Side-chain replacements in a minibinder against an Aerococcus urinae glutaredoxin family protein

The starting design was an 87-residue minibinder that laid its third and fourth helices against a mostly helical face of a glutaredoxin family protein from Aerococcus urinae. All structures and outcomes described here were computed predictions, unverified by measurement.

Target sequence: MRKERWSMKKVIVYSKLSCPACLSVKSYIEGKGFEYIERDITVYEEEFLSLGYRSVPVIVIDGHEPIVGFNPIALEQALEGLENE

Starting design: SLNLSPEAREHLARARAALEKIAKKKGKDPDEVGDFFEENAGSILKVFVFLAEVFDLDDFDDEEFEAWEIFIREYNAFLDRAGLKDD

Backbone model:
């Protein structure tokens, strides 16, 4: 019996309202054809702060260091890693 | 393919217009910004690398943010209609 790969590779975006960089991150990920989980920091404050960050966006991708701010080059590299796995 | 449907062309034009509005408010050349965007619209990476450098996304007023929302909506629609979600 072949072991089913549990592809729990996920993209989490910590965000807030009225945030141009947050909107850009979400648009970039969507534009590359990936899904993501959005976590509004007003709801997930304790979780977000436990990561050691104070500003949004922060993008957490399994297997990669969190990306702080809108960095399309870093996003592209991390998302390419997900496609190849 | 470079053969865009009329709907895709409309989305691209609206996305371009939104960027030109932001460029004008930020003292950037709107024709230069719009031309770069249109010439490179098929590459999401090139577009966003350029725009992040030109616009400083941490320094947007309410009008610029509204135009940015329009840009994001129309560019996503363009990519979808043109089949250009990934280059």
């Amino acid at each position: 019996m072949r072991k089913e790969r549990w592809s729990m590779k996920k993209v989490i975006v910590y965000s807030k309202l009225s945030c141009p960089a947050c909107l850009s991150v979400k648009s970039y990920i969507e534009g590359k054809g990936f899904e993501y989980i959005e976590r509004d920091i007003t709801v997930y404050e304790e979780e977000f702060l436990s990561l050691g960050y104070r500003s949004v966006p922060v993008i957490v991708i399994d297997g990669h260091e969190p990306i702080v701010g809108f960095n399309p080059i870093a996003l592209e590299q991390a998302l390419e890693g997900l496609e190849n796995e | 393919s470079l053969n865009l449907s009329p709907e895709a062309r409309e989305h691209l034009a609206r996305a371009r217009a939104a960027l030109e509005k932001i460029a004008k408010k930020k003292g950037k050349d709107p024709d230069e910004v719009g031309d770069f965007f249109e010439e490179n619209a098929g590459s999401i990476l090139k577009v966003f690398v350029f725009l992040a450098e030109v616009f400083d996304l941490d320094d947007f007023d309410d009008e610029e943010f509204e135009a940015w929302e329009i840009f994001i909506r129309e560019y996503n629609a363009f990519l979808d209609r043109a089949g250009l979600k990934d280059d």

On binder helix 3, I44, L45, F48, V49 and A52 covered a patch around target Y28, F70, P72 and I73. In the following loop, L57 reached target F70 and F60 met target P20. Helix 4 set F65, W68 and I72 along the target stretch from S18 to S27, with hydrogen bonds from W68 to target S24 and from N76 to target S27. Near the binder's end, D86 formed a salt bridge with target K32. Each new design was made from the best one so far, the incumbent, and compared with it.

The first replacement, F48L in helix 3, was predicted to be very unfavorable for binding. The phenylalanine had sat among target S24, Y28, F70 and P72, whereas the leucine design could not be placed reliably. A smaller, nonaromatic side chain probably filled too little of this ring-lined site.

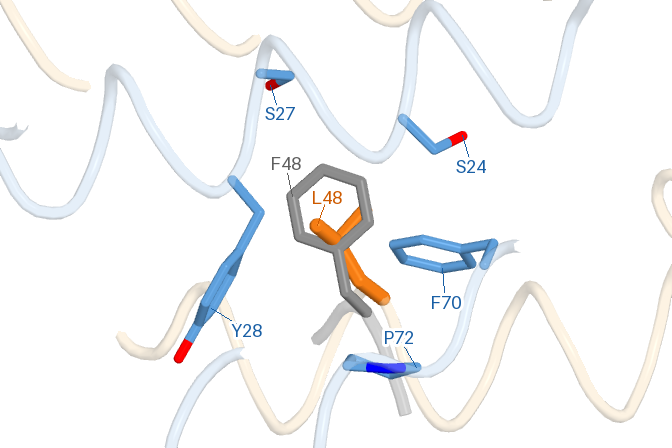
F48L beside target S24, S27, Y28, F70 and P72, with the old side chain in gray, the new one in orange and target residues in blue. Each close-up shows one of several predicted models, with close polar atoms joined by dashes; only those that persist from model to model count as bonds in the text.

With F65Q in helix 4, the modelled interaction was disfavored. Glutamine kept the phenylalanine's contacts with target S18 and P20 but lost C19 and L23, and binder L45 slipped off target I73. A flexible, polar amide may have been a poor match for this partly nonpolar patch.

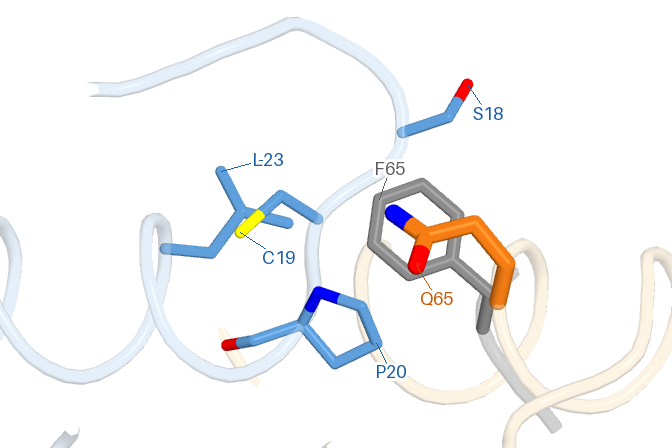
F65Q with target S18, C19, P20 and L23.

For I44F in helix 3, the predicted affinity declined. Isoleucine had rested against target Y28 and G31, while phenylalanine reached only Y28. Glycine lets a neighbor come close to the backbone, and the rigid ring was perhaps the wrong shape to use that space.

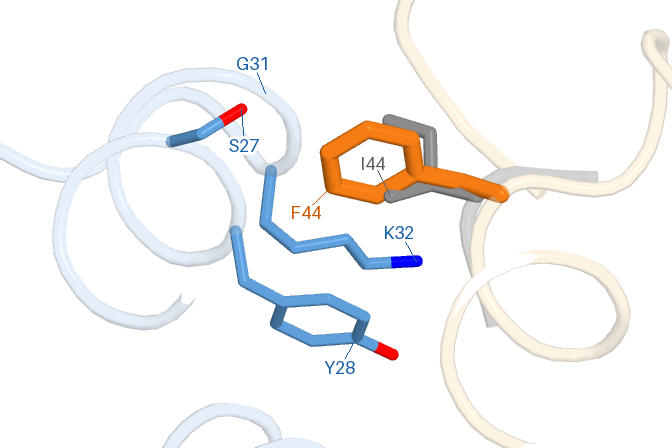
I44F near target S27, Y28, G31 and K32.

V49A, also in helix 3, retained the incumbent's computed affinity. Valine had touched target P72 and I73, and the shorter alanine kept only P72, suggesting that the contact with I73 contributed little here. With nothing gained, valine stayed.

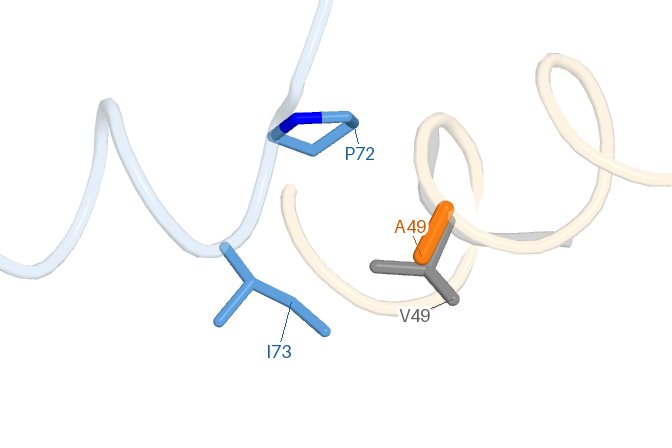
V49A beside target P72 and I73.

E69D in helix 4 was expected to make the binder hold its target less well. Glutamate had only grazed target L23, whereas aspartate lay against it. Pressing a carboxylate onto a nonpolar side chain can strip water from the charge without compensation, which may explain why more contact did not help. The starting design remained the incumbent.

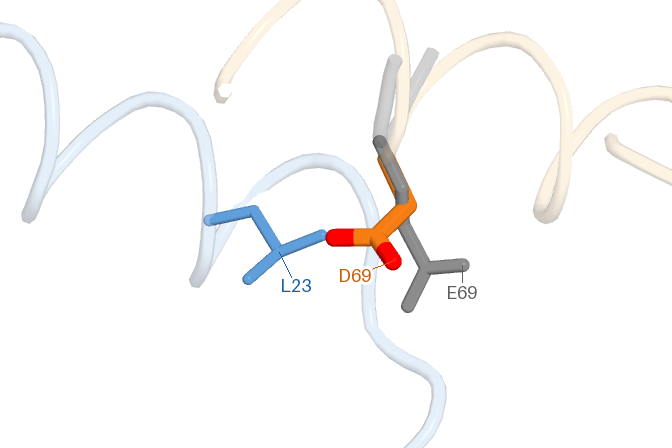
E69D next to target L23.

F48W in helix 3 was favorable for predicted binding. Tryptophan preserved the contacts with target S24, Y28, F70 and P72 and extended to S27. Taken with the leucine result, this suggested a site that rewarded a broad aromatic surface and had room for the larger indole ring. The design carrying W48 became the incumbent.

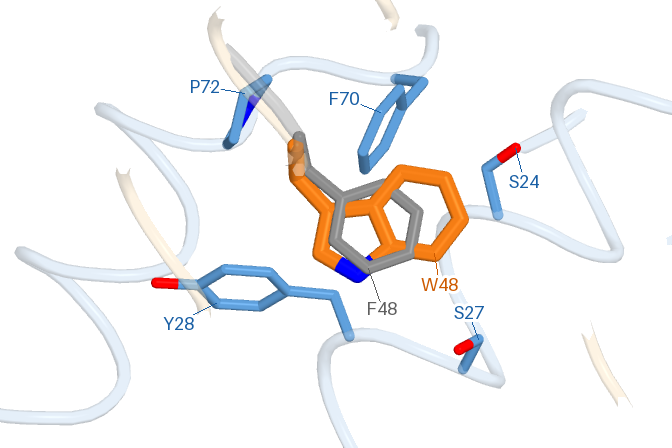
F48W among target S24, S27, Y28, F70 and P72.

Under K85R, in the binder's terminal loop, the modelled interaction was essentially unaffected. Lysine had leaned on target G31, while arginine instead donated a hydrogen bond to the backbone of target E30. Such a bond competes with water, so the exchange may have been roughly even. It was not carried forward.

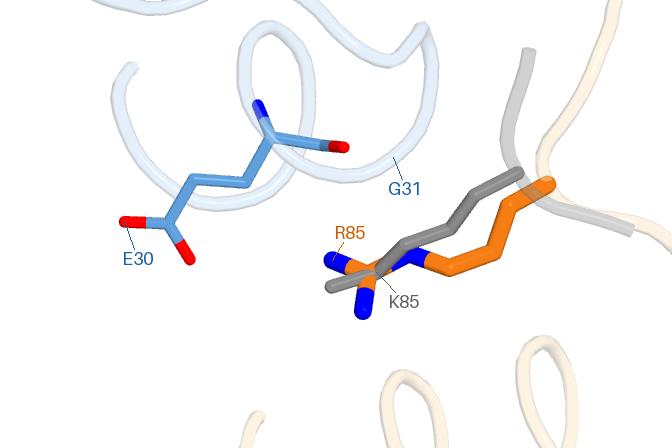
K85R with target E30 and G31.

For F65H in helix 4, the computed affinity held steady. Histidine stayed against target S18 and P20, lost L23, and traded packing against C19 for a hydrogen bond to its backbone. Keeping a flat ring and giving it a polar partner plausibly offset the lost nonpolar contact. The incumbent kept F65.

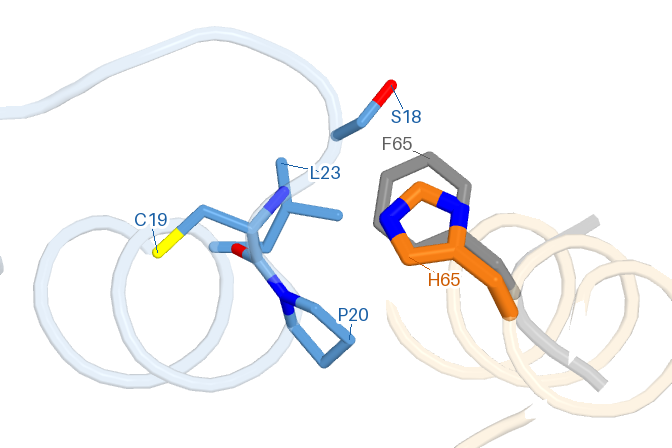
F65H beside target S18, C19, P20 and L23.

F60Q, in the loop between helices 3 and 4, left the predicted affinity far below the incumbent's. Glutamine still touched target P20, as phenylalanine had, but binder W68 lost its packing against target P20 and L23 and its hydrogen bond to the P20 backbone, all present in the incumbent. The phenylalanine therefore seemed to help seat W68, a role that its own contact with the target would not have revealed.

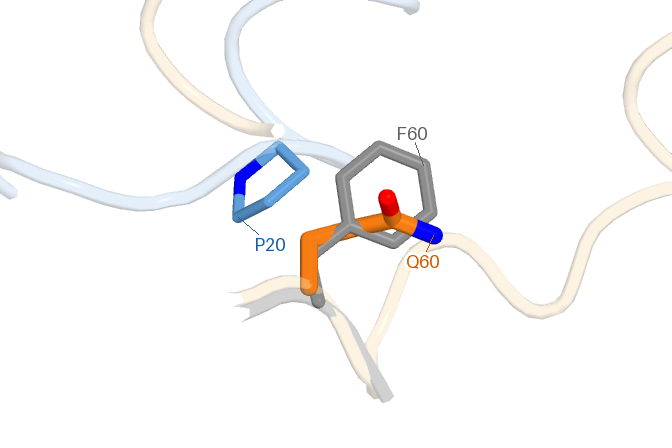
F60Q next to target P20.

Together, L45M and V49A in helix 3 were predicted to make binding much worse. Methionine kept leucine's contacts with target P72 and E76 but exchanged Y28 for I73. Alanine gave up target I73 and scarcely reached P72, and binder W68 lost target L23. V49A alone had been tolerated, though before W48 was introduced, so the cost could have come from the methionine or from the combination.

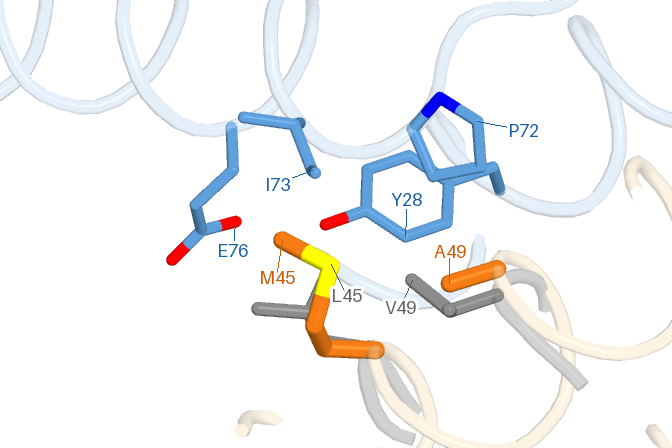
L45M and V49A with target Y28, P72, I73 and E76.

Pairing F60K in the loop with F65S in helix 4 was highly unfavorable for modelled binding. The phenylalanines had between them covered target S18, C19, P20 and L23, and without them no dependable arrangement of the complex emerged. A charged chain and a small hydroxyl group presumably could not supply the same nonpolar cover, although their separate effects were unknown.

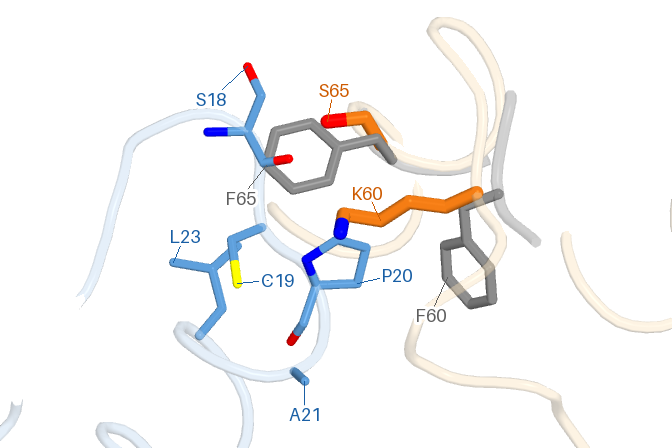
F60K and F65S, with the variant laid onto the earlier design's pose, near target S18, C19, P20, A21 and L23.

With W48V in helix 3 and W68N in helix 4, the predicted interaction was strongly disfavored. W48 had filled the site around target Y28, F70 and P72, while W68 had combined packing on target P20 and L23 with hydrogen bonds to S24 and the P20 backbone. The new design's position was too uncertain for its contacts to be read. Removing a large ring from each helix likely took away much of the interface core, but neither replacement could be blamed alone.

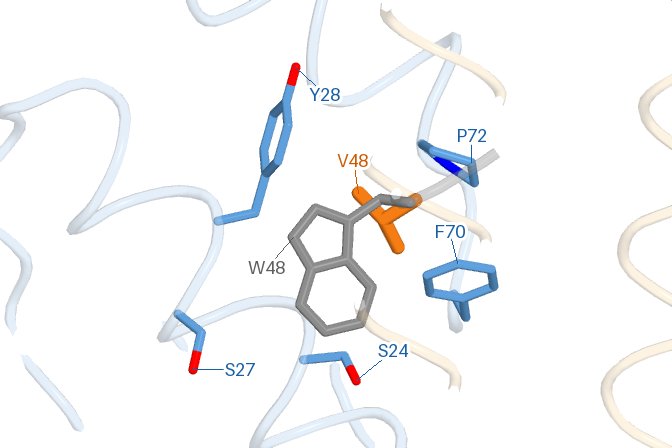
W48V among target S24, S27, Y28, F70 and P72.

For A52P in helix 3, the expected affinity fell. Proline still met target F70, as alanine had, but binder W48 lost target P72, binder L57 lost target F70, and binder D86 no longer lay against target K32. Proline lacks the amide hydrogen that helices use for backbone bonding, so a local distortion may have spread along the interface.

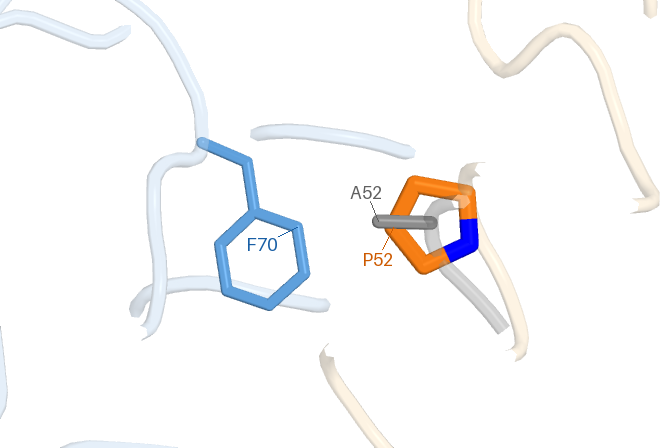
A52P beside target F70.

F60V in the loop sharply diminished the computed affinity. Valine maintained contact with target P20, yet binder W68 again lost its packing and backbone hydrogen bond there, and binder W48 lost target S27. Since polar glutamine and nonpolar valine both disturbed W68, the size and shape of the ring apparently mattered beyond its hydrophobicity.

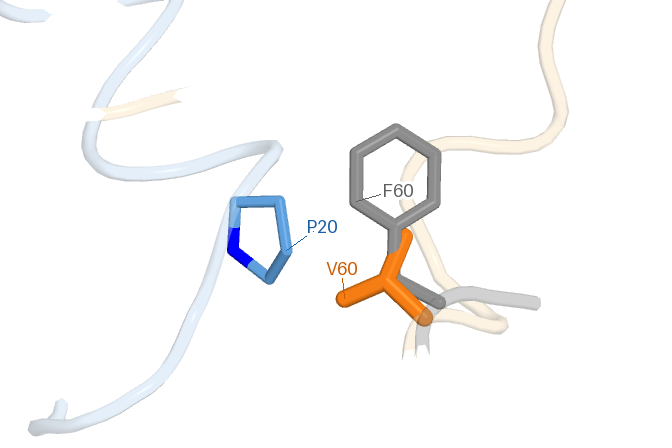
F60V next to target P20.

D86L in the terminal loop made no appreciable difference to predicted binding. Leucine stayed against target K32, giving up the aspartate's salt bridge to it but also removing a negative charge from the vicinity of target E83. The lost attraction and relieved repulsion may have cancelled. The incumbent still carried F48W alone.

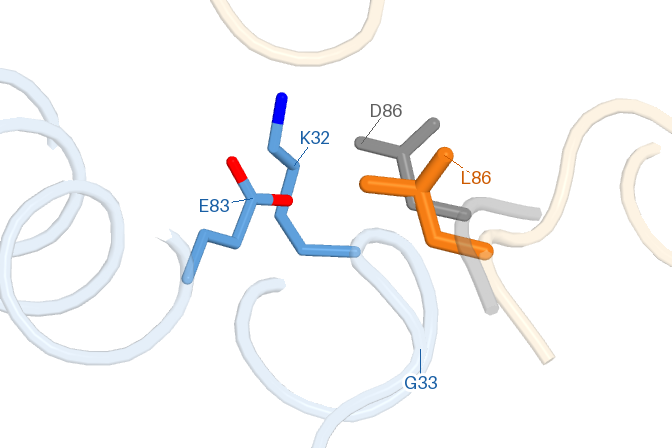
D86L near target K32, G33 and E83.

I44L in helix 3 was favorable for modelled binding. In the incumbent, isoleucine touched target Y28, G31 and K32, and leucine touched the same residues, so the contacts did not explain the gain. Leucine branches farther from the backbone and generally suits helices better, either of which might have helped. L44 joined W48 in the new incumbent.

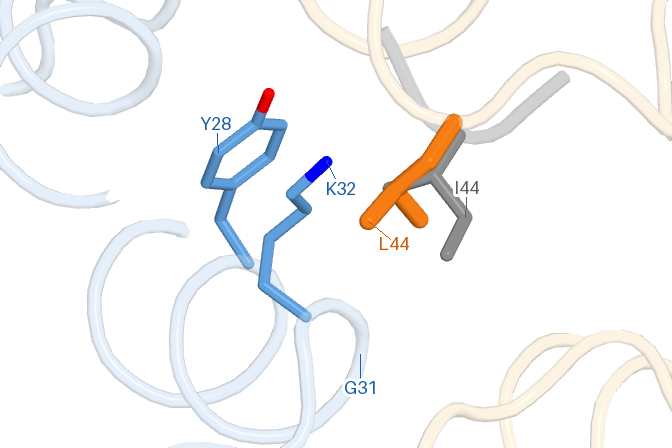
I44L with target Y28, G31 and K32.

Under L45M and V49T in helix 3, the computed interaction was disfavored. Methionine again kept target P72 and E76 while trading Y28 for I73, and threonine lost valine's contact with target I73 and only brushed P72. Both designs containing M45 thus drew that position away from target Y28, a plausible cost, but methionine was never tried by itself.

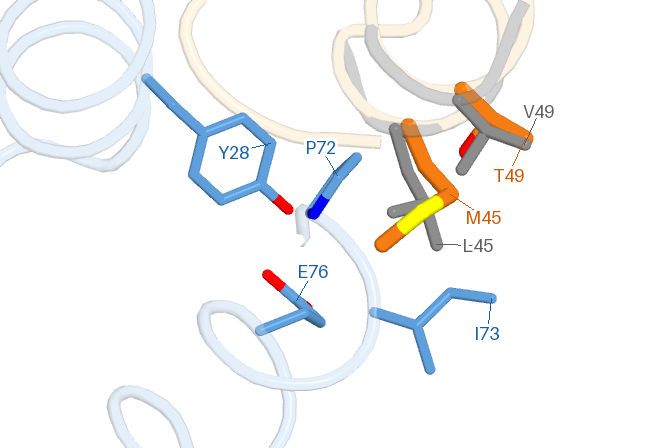
L45M and V49T beside target Y28, P72, I73 and E76.

For F65L in helix 4, the predicted affinity stayed about level, and F65 was kept. Leucine held target S18 and P20 while losing C19 and L23. Glutamine had made those same contacts in an earlier design and fared worse, so the missing contacts alone could not account for that result. Leucine's nonpolar character, or the presence of L44 and W48, may have made the difference.

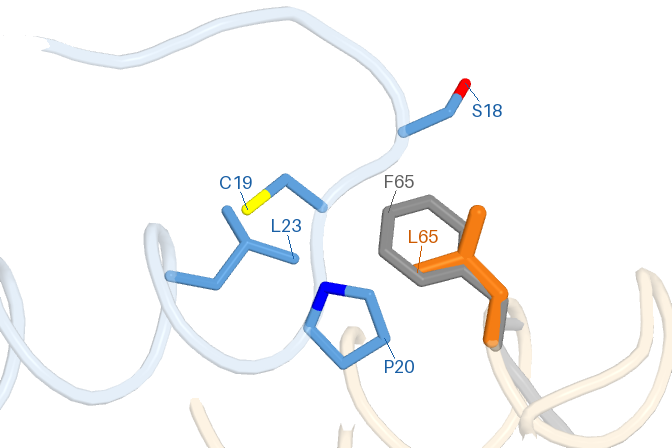
F65L with target S18, C19, P20 and L23.

N76K in helix 4, combined with D86N in the terminal loop, improved the predicted affinity over the incumbent. Lysine gave up the asparagine's hydrogen bond to target S27 and just skimmed target E30. At binder position 86, the incumbent's aspartate had lain against target K32, by then without a salt bridge, and close to the negative target E83. Asparagine kept the contact and removed that repulsion. A less negative binder may have suited these acidic neighbors, though the gain could not be assigned to either replacement. Both were carried forward.

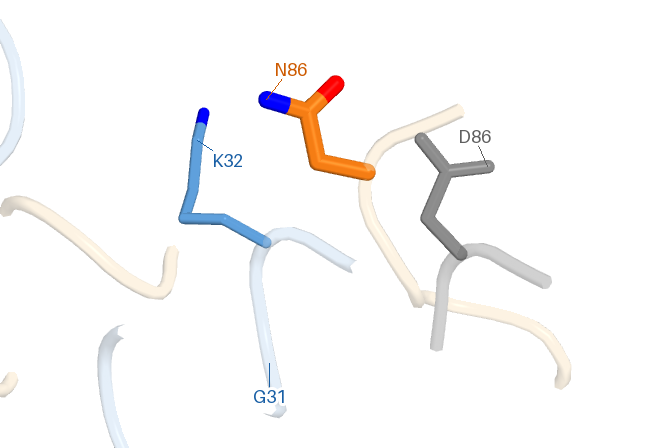
D86N near target G31 and K32, with the old binder laid onto the new pose.

That design was the best overall, carrying I44L, F48W, N76K and D86N. It was predicted to bind far better than the starting design, and its interface was modelled with confidence.

Final design: SLNLSPEAREHLARARAALEKIAKKKGKDPDEVGDFFEENAGSLLKVWVFLAEVFDLDDFDDEEFEAWEIFIREYKAFLDRAGLKND

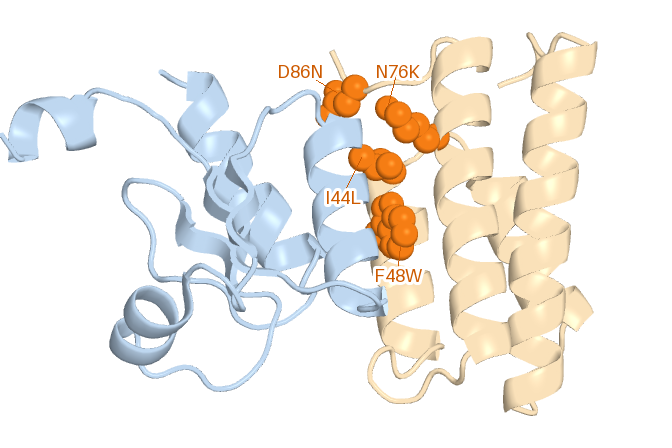
The whole final complex, with the target in pale blue, the binder in pale orange and side chains that differ from the start as orange spheres.

Against this target, the predictions favored an aromatic core in the binder. Position 48 did best with tryptophan beside target Y28, F70 and P72. Position 60 called for phenylalanine on target P20, apparently supporting W68, which both packed and hydrogen-bonded nearby but was never replaced alone. Around that core, the preferred designs had leucines at binder positions 44 and 45 against target Y28. Binder position 65 accepted phenylalanine, histidine or leucine, and single replacements at 49, 85 and 86 were tolerated. At the edge, lysine at 76 and neutral asparagine at 86 were favored as a pair.

The predictions argued against smaller side chains at binder positions 48 and 60, phenylalanine at 44, proline at 52, glutamine at 65, aspartate at 69, and methionine at 45 combined with a smaller or more polar residue at 49.